# Mutating a nanobody against a DUF6054 family protein

The target is a DUF6054 family protein from Carnobacterium.

Target sequence: MAHFTKTITADYNEILNMLDTTIRNFGVSVKLVAENAVTVEKVEVTTRVYEKLFLRSSSYASISLTVIGNQEEVIISAIGAAGGEGLLNISWGAEKNFVTRLEKALIDQGF

Starting nanobody, numbered sequentially: QVQLQESGGGLVQAGGSLRLSCAASGNISSIKRMGWYRQAPGKEREFVAAIYGNGNTNYADSVKGRFTISRDNAKNTVYLQMNSLKPEDTAVYYCASNAGEYWGQGTQVTVSS

Computed backbone of the complex, before any changes:
Amino acid sequence: MAHFTKTITADYNEILNMLDTTIRNFGVSVKLVAENAVTVEKVEVTTRVYEKLFLRSSSYASISLTVIGNQEEVIISAIGAAGGEGLLNISWGAEKNFVTRLEKALIDQGF
Amino acid sequence: QVQLQESGGGLVQAGGSLRLSCAASGNISSIKRMGWYRQAPGKEREFVAAIYGNGNTNYADSVKGRFTISRDNAKNTVYLQMNSLKPEDTAVYYCASNAGEYWGQGTQVTVSS
């Protein structure tokens, strides 16, 4: 299973913008394919789904990103999944790689 | 084991400029991201600006275009250049490392009309 959860002291909007930039920089085939946002009480929740296409194997990996928080505390939840045309499967860790790259990028940026 | 010290705050008239500094000392090899936050009396602390390990920057909408964050790695110091200051910028400004593990004591910025 490919996922991580991280809680940090940071601003919600700062983290949303930073994550979007970071994920899009993983490659030109990375696209934001879905987004939803809600507010419960004073806590904001944004969910974004990004996909990366692997043309060589006609497959894709996705990351479902959920960012929860306010101006002081933010929870980052990332869940990876993989698939292909029909049932062509590149489950050799494509989704794990996507999530691991994001987690490493957070560490490298200071999170 | 990491100490952050802000300086450069003070009293300034609206439209003026100030440059804040955040000097880091101690076991600083793990510091990659530095951020500025501010808190006005009776309000919650809010994000102002950040500079990340890869050199990218991020700004709150309320300060974008007026404030600039920069870093001098040789001096282990991060700067916040604040231009076109407004009374609404009056606050205690804090710097923080990475994911908020270490915080400075704050420096007061007061912008008079």

All structures and outcomes here are computational predictions that have not been tested experimentally.

## 1. Y52F/G100P

The first candidate removes the hydroxyl of the binder's Tyr52 in CDR2 and replaces Gly100 in CDR3 with proline. The starting design has no reliable pose, so neither residue has assignable contacts. Y52F/G100P likely makes it a looser binder. The variant cannot be placed reliably either, leaving the loss unexplained.

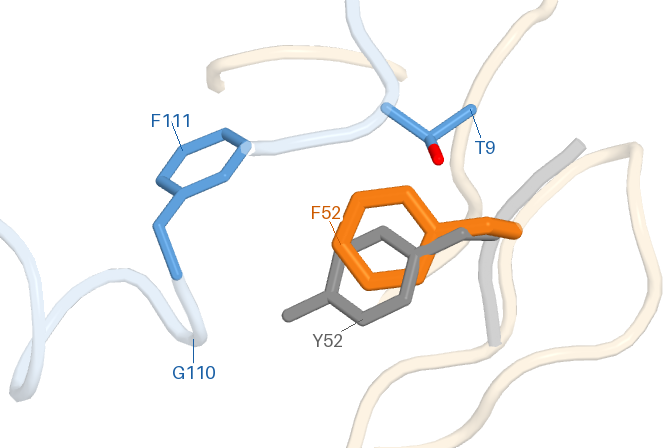
Y52F near target Thr9, Gly110 and Phe111, with the old binder overlaid on the new pose (old side chain gray, new orange, target residues blue). Each close-up shows one of several predicted models, with close polar atoms joined by dashes; the text goes by what most predictions agree on, which may be fewer bonds.

## 2. Y52I/N98T

Again from the starting design, Tyr52 and CDR3's Asn98, whose partners are unknown, become β-branched residues. All told, the variant is predicted to bind more weakly. Its placement remains uncertain, so no contact accounts for the result.

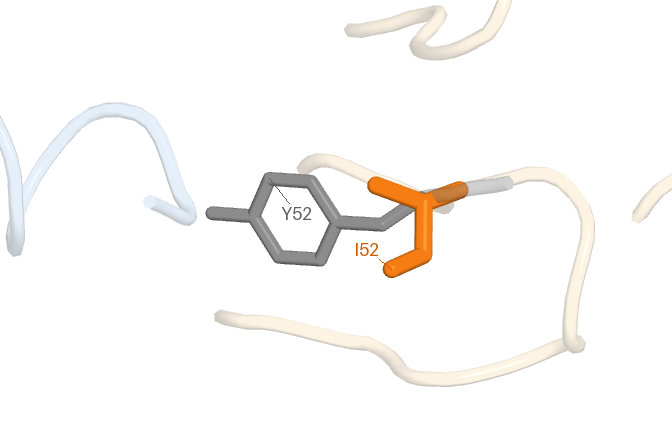
Y52I, with the old binder overlaid on the new pose and no target residue near enough to draw.

## 3. K32R/G53Y

This pair keeps the positive charge at the binder's Lys32 in CDR1 and adds a ring at Gly53 in CDR2, neither having defined contacts. In this binder, K32R/G53Y is expected to reduce binding. Without a trustworthy pose the cause is unclear, and the starting design remains the running best.

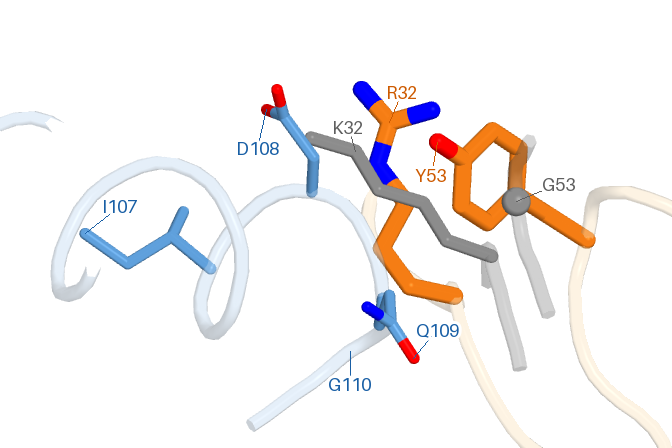
K32R/G53Y beside target Ile107, Asp108, Gln109 and Gly110.

## 4. N58Y

The binder's Asn58, a small polar CDR2 residue with no established partner, becomes tyrosine. N58Y likely makes a far tighter binder than the running best, and is carried forward.

A defined pose emerges, with Tyr58 lying against the target's helical Glu14, Asn17 and Met18. The broad ring plausibly covers the methionine and neighbouring side-chain carbons better than a short amide can.

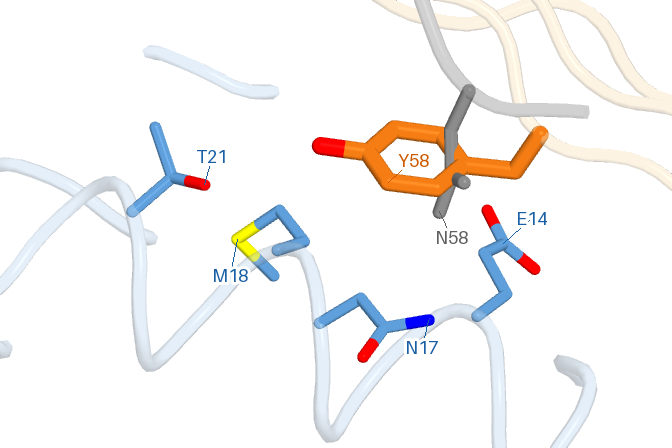
N58Y with target Glu14, Asn17, Met18 and Thr21.

## 5. M34I/G100H

These mutations replace CDR1's Met34, which has no persistent target contact, and Gly100, which grazes target Thr9. Overall, the variant is predicted to bind more strongly and becomes the running best.

The binder's Ile34 stays out of contact, while His100 rests against target Thr9 and Ala10, where a strand gives way to a loop. That added surface may explain the gain, although an internal effect of Ile34 cannot be excluded.

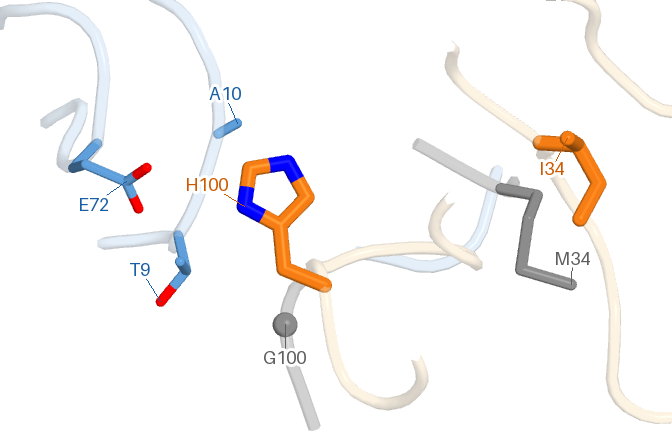
M34I/G100H with target Thr9, Ala10 and Glu72.

## 6. K32T/A99W

The binder's Lys32, lying against target Gln109 and Gly110, is shortened, while its Ala99, touching target Phe111, is greatly enlarged. Here K32T/A99W sharply reduces predicted binding.

The complex loses its defined pose. Tryptophan may be too bulky for the space beside Phe111, but losing the lysine's reach could also matter.

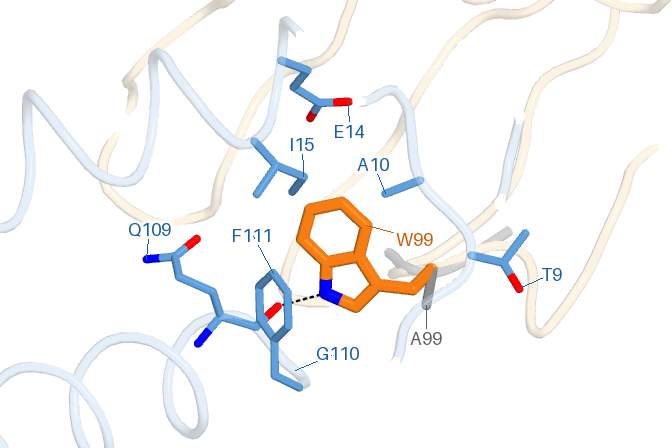
A99W among target residues including Thr9, Ala10 and Phe111.

## 7. K32R/A99P

The same binder residues, Lys32 on target Gln109 and Gly110 and Ala99 on target Phe111, now become arginine and proline. Relative to the running best, this likely gives a looser binder.

Arg32 keeps only target Gly110, and Pro99 meets target Ala10. The binder's Tyr58 gains packing and a hydrogen bond with target Gln109 but leaves Asn17, while its Phe47 and Tyr52 lose target Asp11 and Met18, respectively. These scattered losses may outweigh the gains.

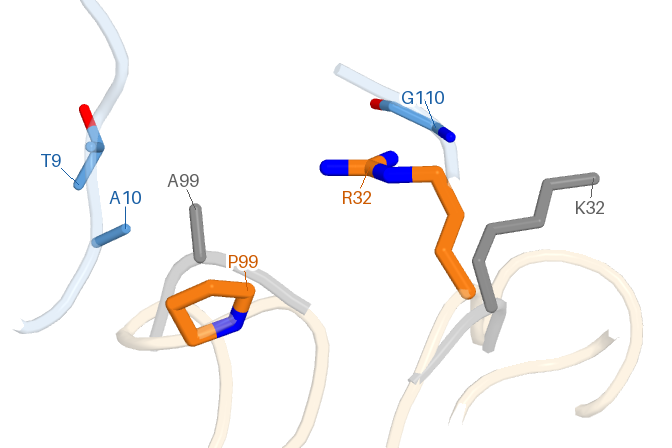
K32R/A99P near target Thr9, Ala10 and Gly110, with the old binder overlaid on the new pose.

## 8. K32I/Y52H

Isoleucine replaces Lys32, the partner of target Gln109 and Gly110. Histidine replaces Tyr52, which hydrogen-bonds to target Glu14 and nestles against Met18, Gln109 and Phe111. All told, the variant is expected to bind much more weakly.

No dependable pose remains. Histidine probably cannot span the tyrosine's partners, though its effect is inseparable from that of Ile32.

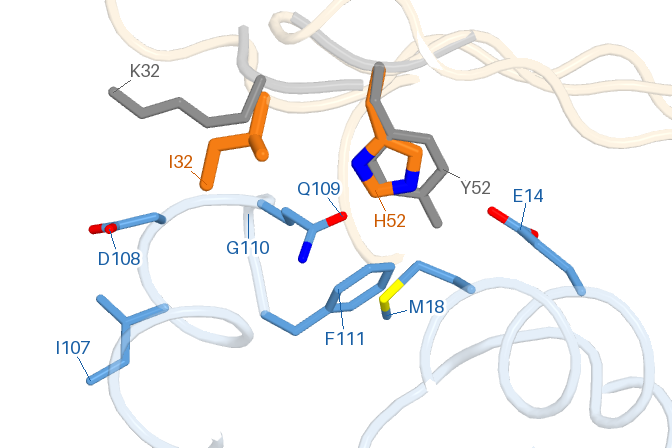
K32I/Y52H overlaid on the earlier pose, near target Glu14, Met18, Gln109 and Phe111.

## 9. R33G/Y52S

This candidate truncates CDR1's Arg33, which forms a salt bridge with target Glu14 and touches Phe111, and Tyr52, which shares both partners and also meets target Met18 and Gln109. In this binder, the pair greatly reduces modelled binding.

The nanobody can no longer be placed with confidence, plausibly because two large side chains covering one patch disappear together.

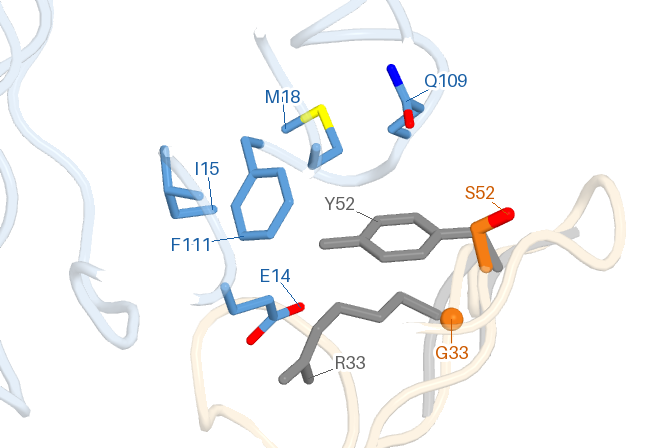
R33G/Y52S overlaid on the earlier pose, near target Glu14, Met18, Gln109 and Phe111.

## 10. I28T/A99S

Hydroxyl groups enter at CDR1's Ile28, which makes no lasting target contact, and at Ala99, which touches target Phe111. I28T/A99S likely makes a tighter binder, and both mutations join the running best.

Thr28 remains out of contact, while Ser99 sits against target Thr9. The binder's Arg33 exchanges its salt bridge to target Glu14 for a hydrogen bond to the Gln109 backbone, and framework Glu44 gains one to target Gln71. Binder Lys32 and His100 lose their packing against target Gln109 and Thr9, respectively. A better-seated interface may be responsible, but neither mutation can be credited alone.

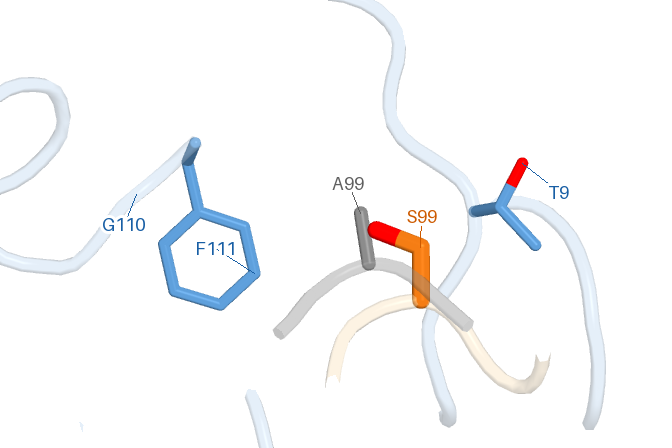
A99S with target Thr9, Gly110 and Phe111.

## 11. Y52K

Lysine replaces the binder's Tyr52, still hydrogen-bonded to target Glu14 and set against Met18, Gln109 and Phe111. Overall, the variant is predicted to bind far more weakly.

The pose becomes uncertain. Although lysine could in principle pair with the glutamate, a flexible charged chain seems a poor substitute for a ring in this partly hydrophobic site.

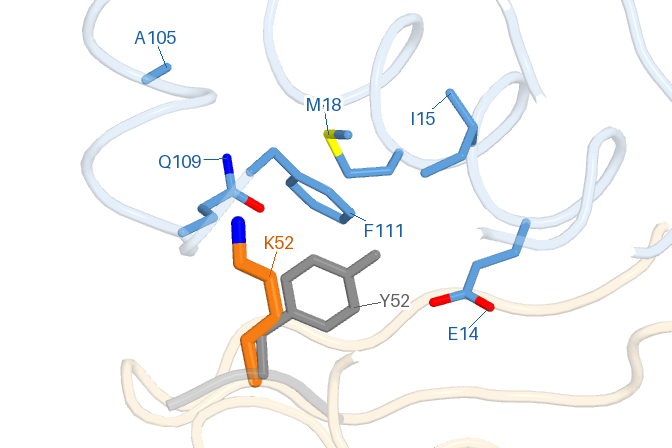
Y52K overlaid on the earlier pose, near target Glu14, Met18, Gln109 and Phe111.

## 12. N54L

CDR2's Asn54, which only brushes target Gln109, becomes a nonpolar residue of similar size. Here N54L reduces computed binding substantially.

Leu54 finds no stable partner. Hydrogen bonds from binder Arg33, Tyr37 and Glu44 to target Gln109, Glu14 and Gln71, respectively, disappear, although Arg33's salt bridge returns and binder Lys32 and Asn98 gain packing. The faint original contact does not explain so large a loss; asparagine may instead support the loop's shape.

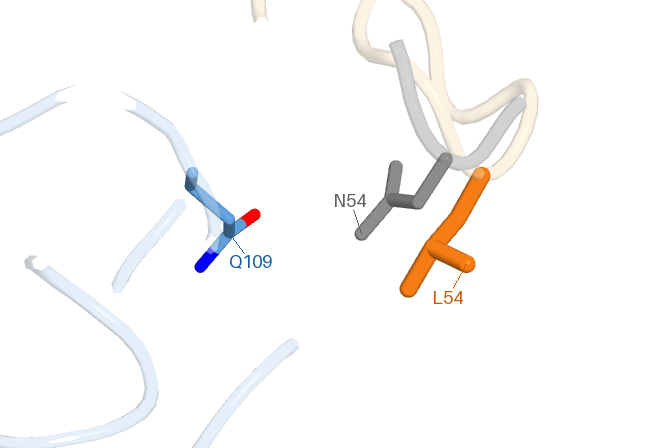
N54L with target Gln109.

## 13. Y58N/H100R

The binder's Tyr58, now covering target Asn17, Met18 and Thr21, reverts to asparagine. Its His100, which touches target Ala10 and Glu72 and hydrogen-bonds to the latter, becomes arginine. The result is likely a looser binder than the running best.

Asn58 hydrogen-bonds to the backbone of target Glu14. Arg100 lies against target Thr9 and Ala10, bonds to the Gln71 and Glu72 backbones, and forms a salt bridge with Glu72. These and other gains apparently fail to offset losing the ring and the same three hydrogen bonds lost with N54L.

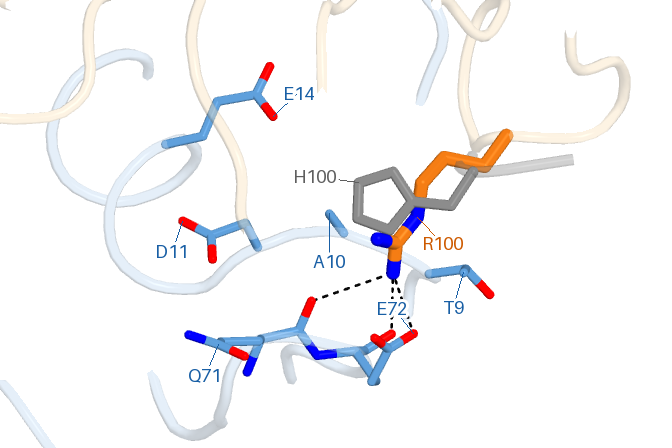
H100R with target residues including Thr9, Ala10, Gln71 and Glu72.

## 14. Y52T

Threonine retains a hydroxyl but removes the ring with which the binder's Tyr52 reaches target Glu14, Met18, Gln109 and Phe111. All told, Y52T is expected to bind much more weakly.

Thr52 touches only target Gln109, and surrounding contacts rearrange. A hydroxyl alone appears insufficient without the ring's length and surface.

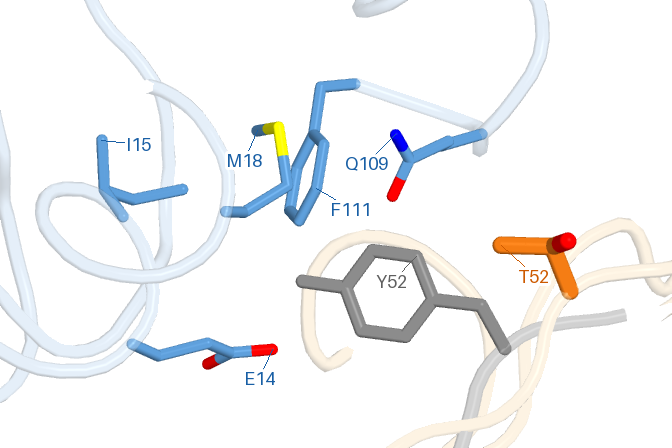
Y52T with target Glu14, Ile15, Met18, Gln109 and Phe111.

## 15. Y58R

Arginine takes the place of the binder's Tyr58 on target Asn17, Met18 and Thr21. In this binder, Y58R is predicted to reduce binding severely.

No reliable pose survives. This uncharged helical patch seems to suit an aromatic ring better than either a long cation or the original short amide.

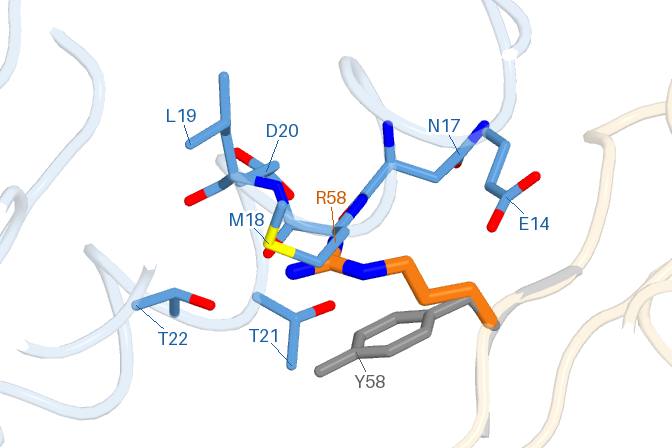
Y58R overlaid on the earlier pose, near target Glu14, Asn17, Met18 and Thr21.

## 16. R33L/S99I

Branched hydrophobic residues replace the binder's Arg33, which bonds to the backbone of target Gln109 and leans on Phe111, and its Ser99, which touches target Thr9. R33L/S99I likely makes a far looser binder.

Its position on the target is unresolved. Leucine cannot supply arginine's hydrogen bond, and isoleucine may crowd position 99; either could contribute.

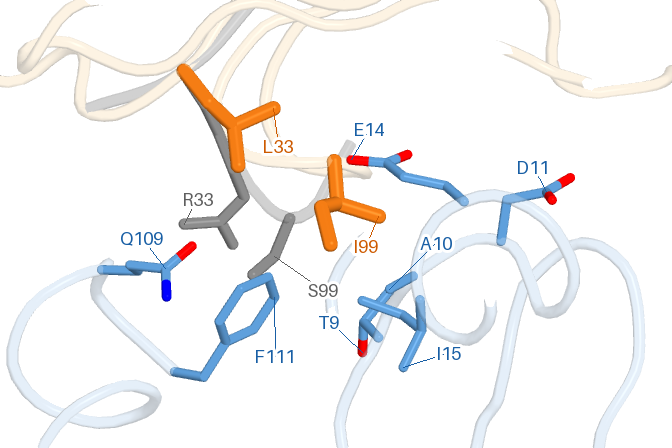
R33L/S99I overlaid on the earlier pose, near target Thr9, Glu14, Gln109 and Phe111.

## 17. R33K/H100F

Lysine replaces Arg33, the partner of target Gln109 and Phe111, and phenylalanine replaces His100, the partner of target Ala10 and Glu72. Overall, the variant is modelled as binding more weakly.

Lys33 forms a salt bridge with target Glu14, and Phe100 meets target Ala10 and Asp11. Binder Ser99 gains a bond to the backbone of target Thr9, while binder Tyr52 loses target Met18. Keeping charge and aromaticity may not be enough when both original hydrogen bonds vanish.

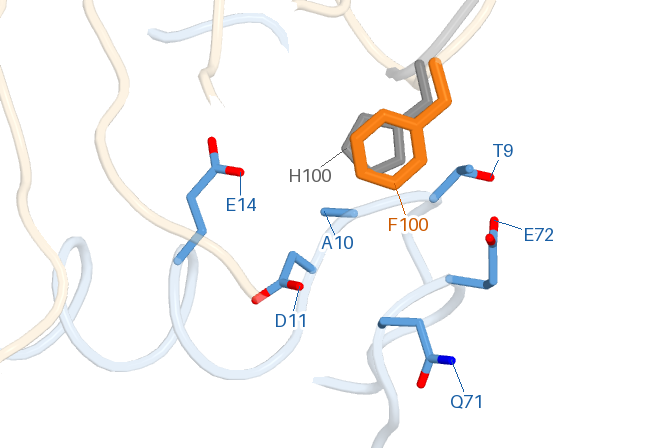
H100F with target residues including Ala10, Asp11 and Glu72.

## 18. Y58N/H100A

Asparagine again replaces Tyr58 on target Asn17, Met18 and Thr21, while alanine replaces His100 on target Ala10 and Glu72. This pair reduces predicted binding greatly.

The pose shifts. Asn58 hydrogen-bonds to target Asn17 and the Glu14 backbone, Ala100 scarcely reaches target Thr9, and binder Arg33, Tyr37 and Arg45 lose hydrogen bonds. The milder loss with Y58N/H100R suggests that, alongside Asn58, a side chain reaching target Glu72 from position 100 helps.

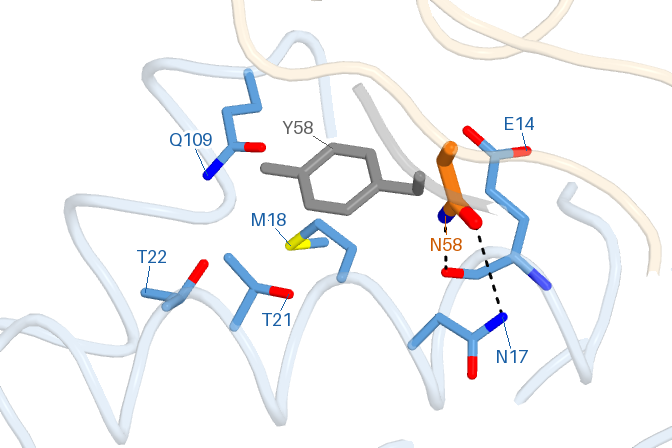
Y58N with target residues including Glu14, Asn17, Met18 and Thr21.

## What the predictions favor

The best design is candidate 10, carrying I28T/M34I/N58Y/A99S/G100H. It is predicted to bind far better than the start, with moderate confidence in its interface.

Final sequence: QVQLQESGGGLVQAGGSLRLSCAASGNTSSIKRIGWYRQAPGKEREFVAAIYGNGNTYYADSVKGRFTISRDNAKNTVYLQMNSLKPEDTAVYYCASNSHEYWGQGTQVTVSS

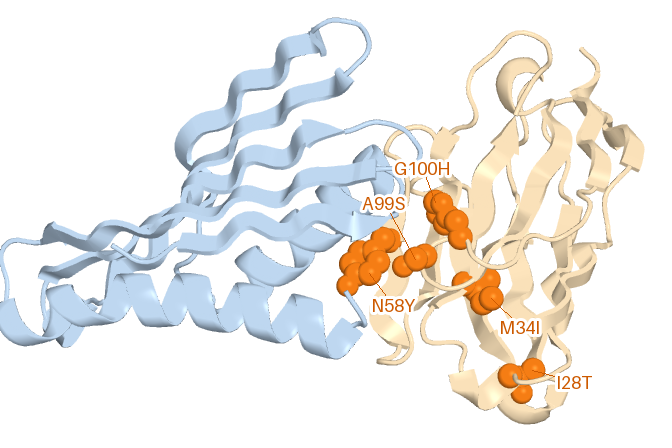
The final complex, with the target pale blue, the binder pale orange and side chains differing from the start as orange spheres.

The predictions most clearly favor two CDR2 tyrosines. Tyr58 covers the target helix at Asn17, Met18 and Thr21, while Tyr52 spans target Met18, Gln109 and Phe111 and hydrogen-bonds to Glu14. The binder's framework also contributes: Tyr37 and Phe47 meet target Asp11 and Glu14, Glu44 and Arg45 engage the target's Gln71–Glu72 loop, and Lys64 bonds to target Asn17.

Paired mutations support, less decisively, Lys32 and Arg33 against the target's C-terminal residues, a small side chain at binder position 99, and a hydrogen-bond donor at 100 that reaches target Glu72. The predictions disfavor removing either tyrosine ring, placing leucine at 54 and, tentatively, adding bulk at 99. A new salt bridge does not ensure improvement, and the favored design combines aromatic packing with well-placed hydrogen bonds.